# Designing a minibinder for a Burkholderia cepacia RelE/ParE toxin

The target is a RelE/ParE family toxin from a type II toxin-antitoxin system of Burkholderia cepacia.

Target sequence, possibly one domain of the protein: MQTVAYEIRFFSEQVEAGVFALPKTLTARFFALADRMEQYGPNLGKPHTRPTGDGLYEMRLKGREGSARVFYCAVVKRRIVMLHSFV

Starting sequence of the 93-residue minibinder: MDEAELFAEVVIVFLEDVIKEMDDPEVKRQLREIIKVLRELLKEGASAETLYRTGEQGIDIVKKNDREAYERWKRIERLFRRFMRRRAERAAQ

Predicted starting complex, target first:
Amino acid sequence: MQTVAYEIRFFSEQVEAGVFALPKTLTARFFALADRMEQYGPNLGKPHTRPTGDGLYEMRLKGREGSARVFYCAVVKRRIVMLHSFV
Amino acid sequence: MDEAELFAEVVIVFLEDVIKEMDDPEVKRQLREIIKVLRELLKEGASAETLYRTGEQGIDIVKKNDREAYERWKRIERLFRRFMRRRAERAAQ
Repeated sequence: MQTVAYEIRFFSEQVEAGVFALPKTLTARFFALADRMEQYGPNLGKPHTRPTGDGLYEMRLKGREGSARVFYCAVVKRRIVMLHSFV
Repeated sequence: MDEAELFAEVVIVFLEDVIKEMDDPEVKRQLREIIKVLRELLKEGASAETLYRTGEQGIDIVKKNDREAYERWKRIERLFRRFMRRRAERAAQ
């Protein structure tokens, strides 16, 4: 039986552009956390992630240039969908 | 967005994480030096080739000294290239 990993997706091109428009150290942190999420699922625990209720999760990105947050949800077929980012 | 600059930042974040997790002071020193050089190169606007080569030097140090961390890097690199390829495909449409 094959192990099925999760897959990170963006809800839209606008959400993707928002994550890639963050300061580069924050986008870089996103890749580190996204790897963990693809291996372990949507809830990595504090301080990196937290459930916010109603099937939503919040990821916190922190680096030299400040912090940002990315909201996401888990959907069917082991997909984790990035919904919105802001500073 | 400049792909090579983002790659260099991804390497910096990864090496910082590795430094927090390992106990070998000489390896930590070598990784900190790579981070310092990458930051200087980013500030100077160095070429993509230089950024990739320097980042790969840092990854080679990890490969030789921490197999588990190197396996983690391989996954991060695959994820990075997946998104860069998708962005390039969208730009071509």

The target's site is mostly helical. It has a nonpolar patch that includes Ile8, Phe10, Phe20 and Phe31, acidic residues such as Glu16, Asp35 and Glu38, and basic ones such as Lys24, Arg29 and Arg64. The binder meets it mainly through helices 1 and 4.

All structures and outcomes here are computed predictions, untested by experiment. Each design adds mutations to the working design, meaning the best binder so far, and is compared with it.

## Helix 4 and the target's nonpolar and acidic residues

What happens to binding when the binder carries L6Y, R75E and L79M? Its Leu6 rests on target Phe20 and Thr27, its Arg75 forms a salt bridge with target Asp35, and its Leu79 lies against target Phe31, Ala34 and Asp35.

Predicted binding deteriorates sharply, and the binder can no longer be placed reliably. A glutamate facing target Asp35 may be repelled, and tyrosine may crowd the leucine's space, but no single mutation can be blamed.

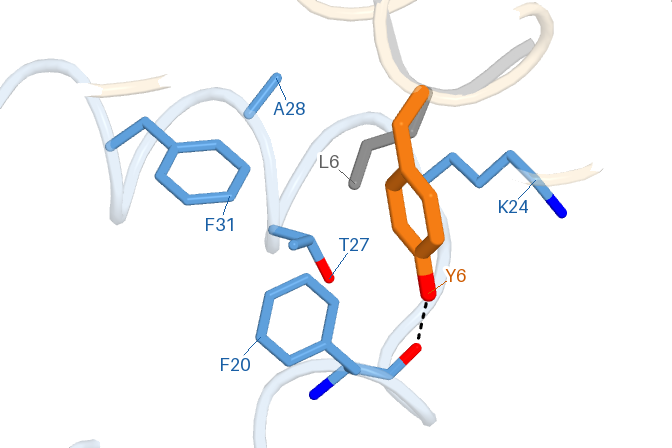
L6Y near target Phe20, Thr27 and Phe31, with the old side chain gray, the new one orange and target residues blue. Only one of the repeated predictions is pictured each time, with dashes for its possible hydrogen bonds; a bond that most other predictions lack is treated as absent in the text.

How, do R75D, L79I and R82M change binding? Binder Arg75 and Arg82 pair with target Asp35 and Glu38 respectively, and between them binder Leu79 touches target Phe31.

They erode predicted binding severely, leaving no trustworthy model of the complex. Removing positive charges that face an acidic surface is a plausible cause, although isoleucine's branched shape could also fit poorly.

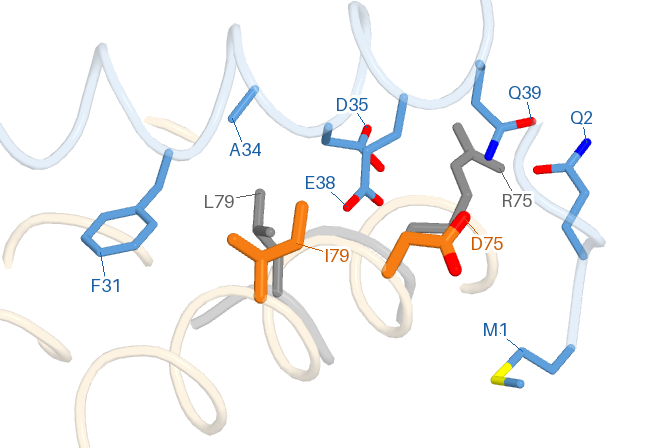
L79I and R75D near target Phe31, Ala34, Asp35, Glu38 and Gln39.

Would the R87Q variant be preferred over the working design? Binder Arg87 leans on target Phe20.

No, neither is predicted to bind better, so the mutation is set aside. Binder Gln87 keeps that contact and adds a hydrogen bond to target Glu16. A new hydrogen bond need not bring a net gain, since polar groups give up water to form it.

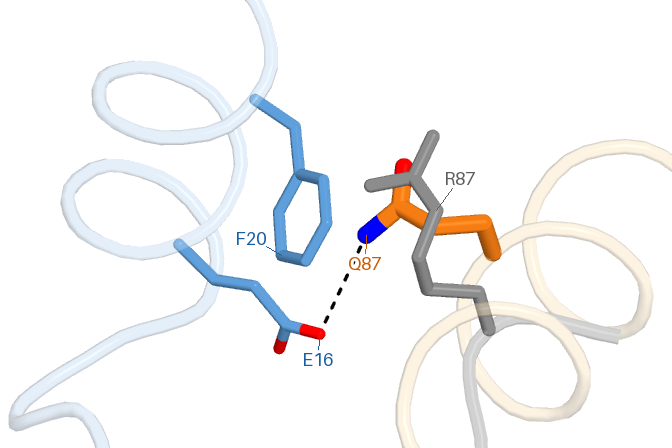
R87Q beside target Glu16 and Phe20.

Should we expect E5W, E9D and L79Y to leave binding intact, or change it? Binder Glu5 and Glu9 both touch target Lys24, the former through a salt bridge, while binder Leu79 sits against target Phe31, Ala34 and Asp35.

Expect a large change for the worse, with no dependable bound arrangement. Tryptophan cannot keep the salt bridge, aspartate has less reach, and tyrosine may be too bulky. Any of these could contribute.

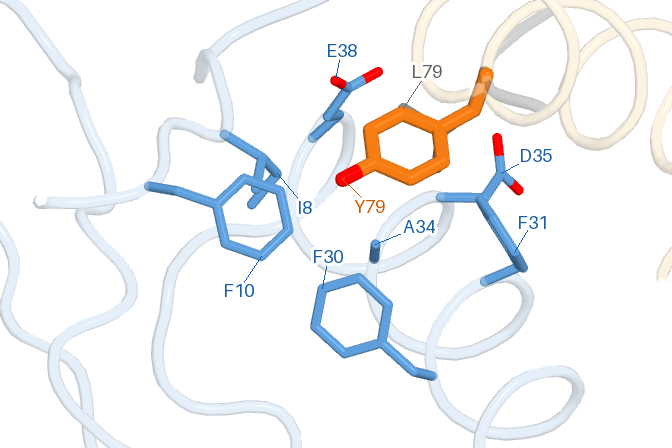
L79Y among target Phe30, Phe31, Ala34, Asp35 and Glu38.

Can G55A, R87Q and R90I together be regarded as beneficial? Binder Gly55, in helix 3, has no lasting target contact. Binder Arg87 touches target Phe20, and binder Arg90 touches target Glu13 while pairing with target Glu16.

Yes, predicted binding improves, and all three enter the working design. Binder Ile90 stays against target Glu13 but gives up the salt bridge. Binder Gln87 and Gln93 make hydrogen bonds to target Glu16 and Glu13 respectively. Since R87Q alone changes little, the gain probably needs at least one of the others, perhaps through alanine steadying helix 3.

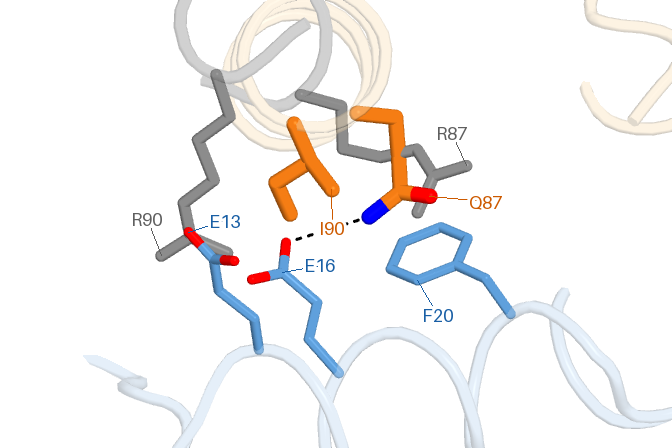
R90I and R87Q beside target Glu13, Glu16 and Phe20.

Does F83W leave affinity intact? Binder Phe83, in helix 4, nestles among target Ile8, Phe10, Phe20 and Phe31.

No, predicted affinity increases, and the mutation is kept. Binder Trp83 retains those partners and also reaches target Phe30 and Ala34. Elsewhere, binder Arg75 settles against target Asp35, while binder Arg82 loses a hydrogen bond to the backbone of target Ile8. The larger ring probably fills the nonpolar patch more completely.

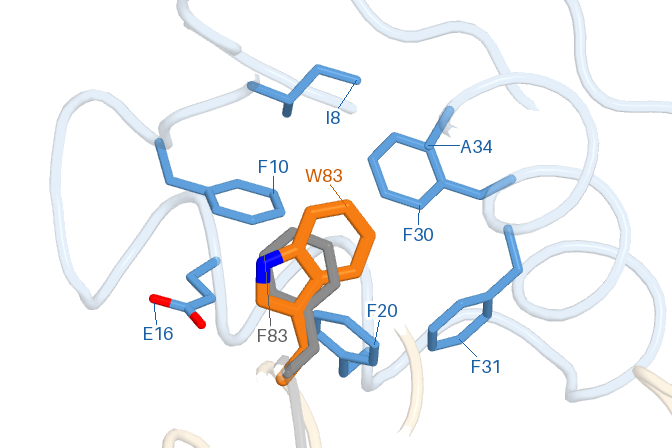
F83W among target Ile8, Phe10, Phe20, Phe30, Phe31 and Ala34.

## Around target Lys24 and the binder's outlying positions

What happens to binding with E9D alone? Binder Glu9, in helix 1, lies along target Lys24 and, in the working design, forms a salt bridge with target Arg64.

Modelled binding deteriorates greatly, and the binder's placement becomes uncertain. Aspartate keeps the charge but is one carbon shorter, which suggests that the acid needs glutamate's reach to meet its basic partners. Aspartate is also less suited to helices.

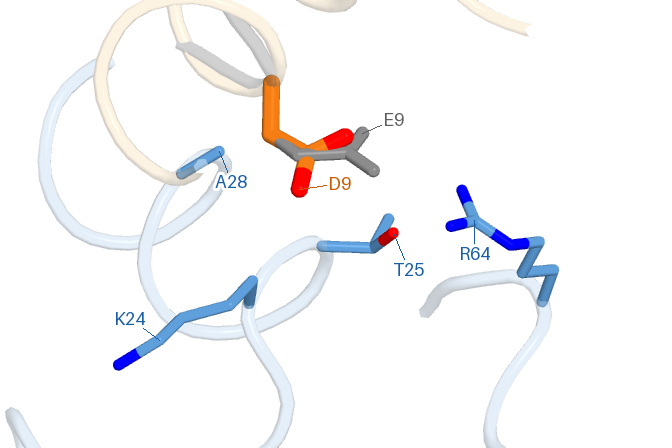
E9D near target Lys24, Thr25, Ala28 and Arg64.

How does D2N change binding? Binder Asp2, in the opening loop, only grazes target Lys24.

It erodes predicted binding. Asparagine grazes the same lysine, so the contacts do not explain the loss, though a longer-range charge attraction may be gone.

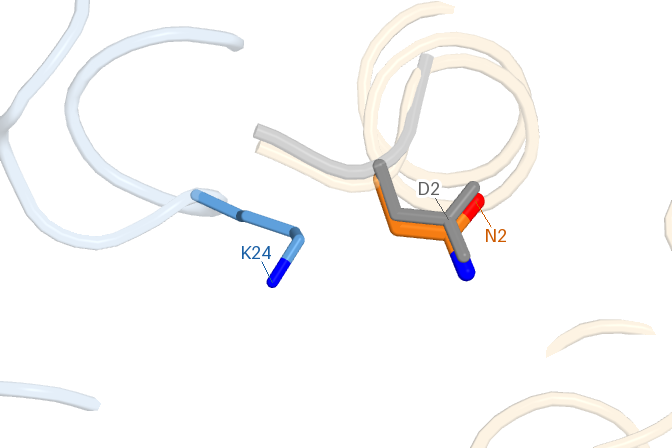
D2N near target Lys24.

Would a variant with K36A, K64A and I90M be preferred? Binder Lys36 in helix 2 and Lys64 in helix 3 have no persistent target partners, while binder Ile90 touches target Glu13.

No, the working design is predicted to bind better. Methionine still touches target Glu13 and neither alanine engages the target, so the contacts offer no explanation.

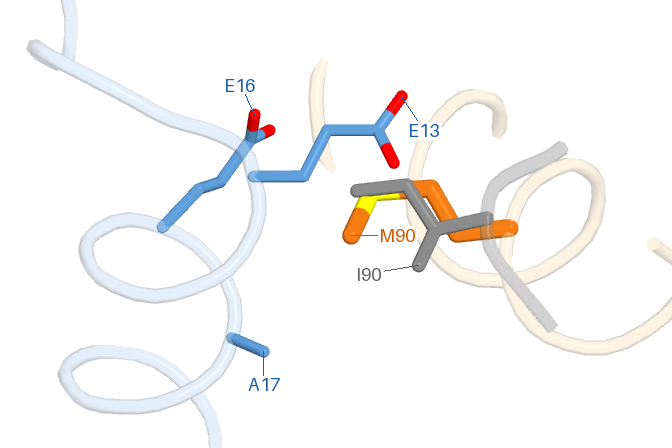
I90M near target Glu13, Glu16 and Ala17.

Should we expect E9H and K20E to preserve binding or change it? Binder Glu9 engages target Lys24 and Arg64, whereas binder Lys20, further along helix 1, has no stable contact at this stage.

Expect it to change, much for the worse. Binder His9 still touches target Lys24 but loses the salt bridge to target Arg64, against which binder Arg39 now lies. Binder Glu20 finds no partner. The lost bridge is a likely cause, consistent with E9D, although K20E may contribute.

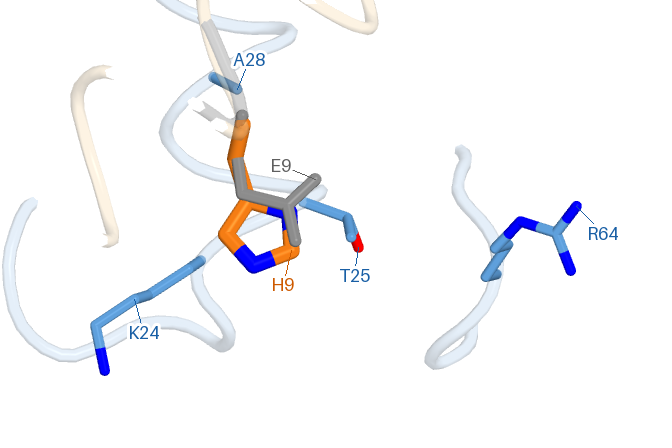
E9H near target Lys24, Thr25, Ala28 and Arg64.

Can M1L with I34K be regarded as beneficial? Binder Met1, at the chain's tip, rests on target Phe20, and binder Ile34, in helix 2, makes no regular target contact.

Yes, the pair improves computed binding and is carried forward. Binder Leu1 merely brushes target Phe20, and binder Lys34 gains no partner. The contacts do not account for the benefit, and neither mutation can be credited alone.

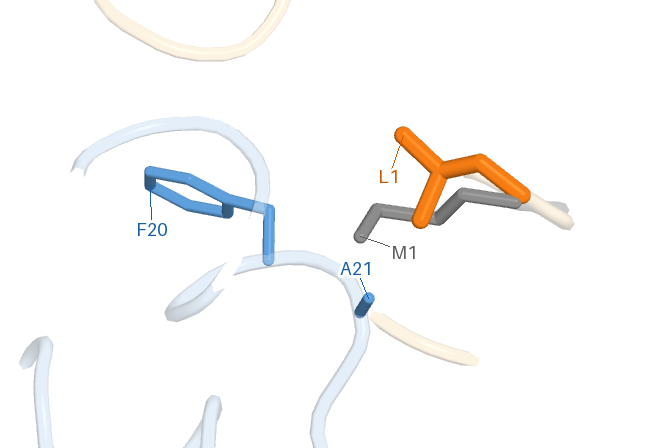
M1L near target Phe20 and Ala21.

## The charged edges of the interface and the supporting helices

Does A69G leave affinity unchanged? Binder Ala69 sits in helix 4 without a consistent target contact.

No, predicted affinity rises, and the mutation joins the working design. Glycine does not engage the target either, but nearby binder Arg72 now forms a salt bridge with target Asp35 and a hydrogen bond to the backbone of target Ala32. It also approaches the like-charged target Arg36. Glycine may let the helix adjust enough to bring the arginine into place.

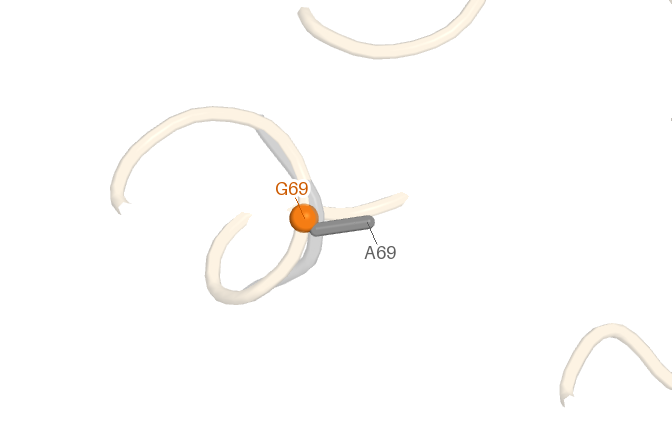
A69G, with no target residue close enough to be drawn.

What happens when this updated working design carries E9D? Binder Glu9 still touches target Lys24 and pairs with target Arg64.

Predicted binding falls steeply, with no reliable docking. The gains elsewhere apparently cannot make up for the shorter acid.

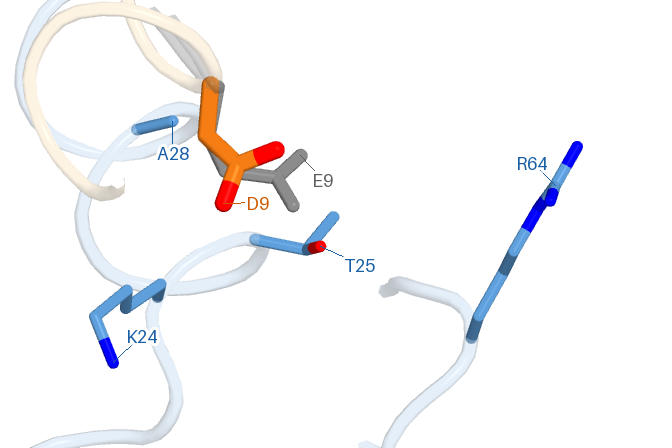
E9D beside target Lys24, Thr25, Ala28 and Arg64.

How does E9D change binding when combined with E16Q? Binder Glu9 has the same partners, and binder Glu16, also in helix 1, just skims target Arg29.

The pair badly erodes predicted binding, and no convincing complex emerges. E9D alone is enough for such a loss, so we learn only that E16Q does not rescue it.

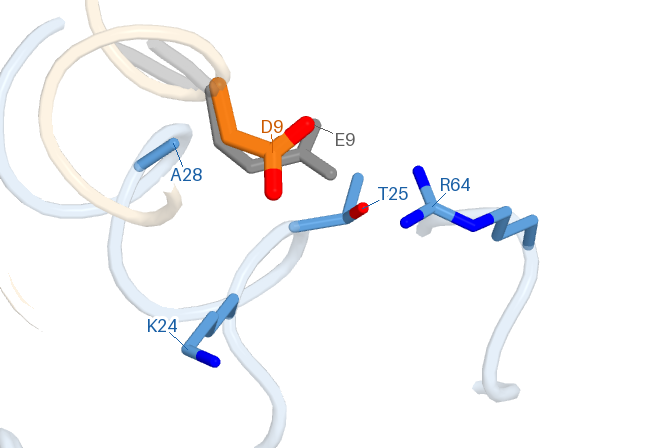
E9D with target Lys24, Thr25, Ala28 and Arg64 nearby.

Would I90M alone be preferred over the working design? Binder Ile90, near the end of helix 4, lies against target Glu13.

No, predicted binding is about equal, and isoleucine stays. Methionine makes the same contact. This hints that the earlier loss with K36A, K64A and I90M comes from one or both lysine mutations, although the working design has since changed.

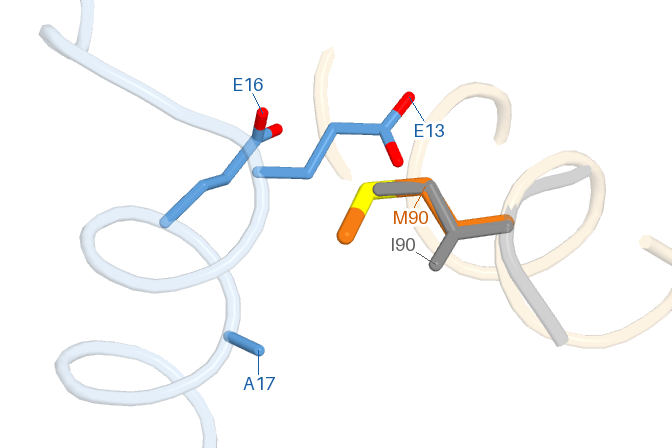
I90M beside target Glu13, Glu16 and Ala17.

Should we expect K43A to leave binding intact, or change it? Binder Lys43, in helix 2, has no sustained target contact.

Expect it to stay about the same, so the mutation is not adopted. Alanine has no partner either, suggesting that this lysine matters little to the interface.

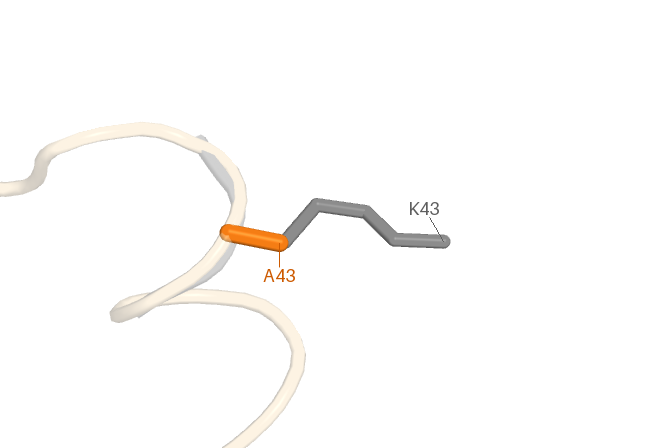
K43A, with no target residue near enough to be shown.

## What the target wants from a binder

The best design overall carries M1L, I34K, G55A, A69G, F83W, R87Q and R90I, and is predicted to bind far better than the start, with a confidently modelled interface.

Final sequence: LDEAELFAEVVIVFLEDVIKEMDDPEVKRQLREKIKVLRELLKEGASAETLYRTAEQGIDIVKKNDREGYERWKRIERLFRRWMRRQAEIAAQ

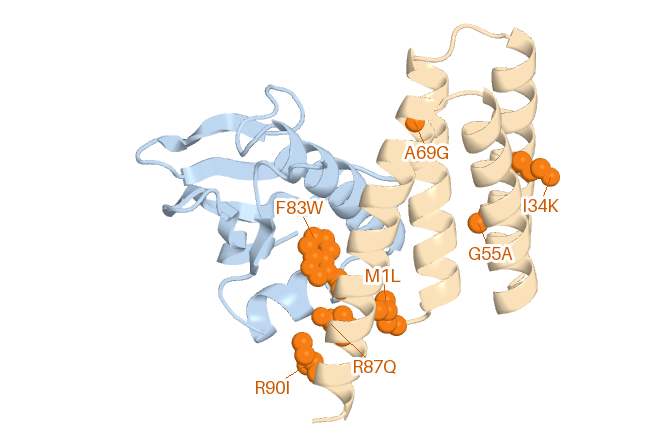
The whole final complex, with the target pale blue, the binder pale orange and side chains that differ from the start as orange spheres.

The predictions favor a nonpolar center with tryptophan at binder position 83, covering the patch around target Phe20 and Phe31. Binder Val10, Leu79, Phe80 and Met84 add further nonpolar contacts, though their individual worth is untested.

Around that center, they favor complementary charges. Binder Glu9 is the clearest case, apparently needing both its length and its charge to engage target Lys24 and Arg64. Binder Glu5 pairs with the same lysine, and aspartate is preferred to asparagine at binder position 2. On the acidic side, binder Arg72 and Arg75 meet target Asp35, the former seemingly helped by binder Gly69, while binder Arg86 and Gln87 meet target Glu16. Binder position 90 accepts isoleucine or methionine.

The predictions argue against shortening or neutralizing binder Glu9. They also urge caution in placing acids at binder position 75, replacing binder Leu79 or removing binder Lys36 and Lys64, though that evidence comes only from combined mutations.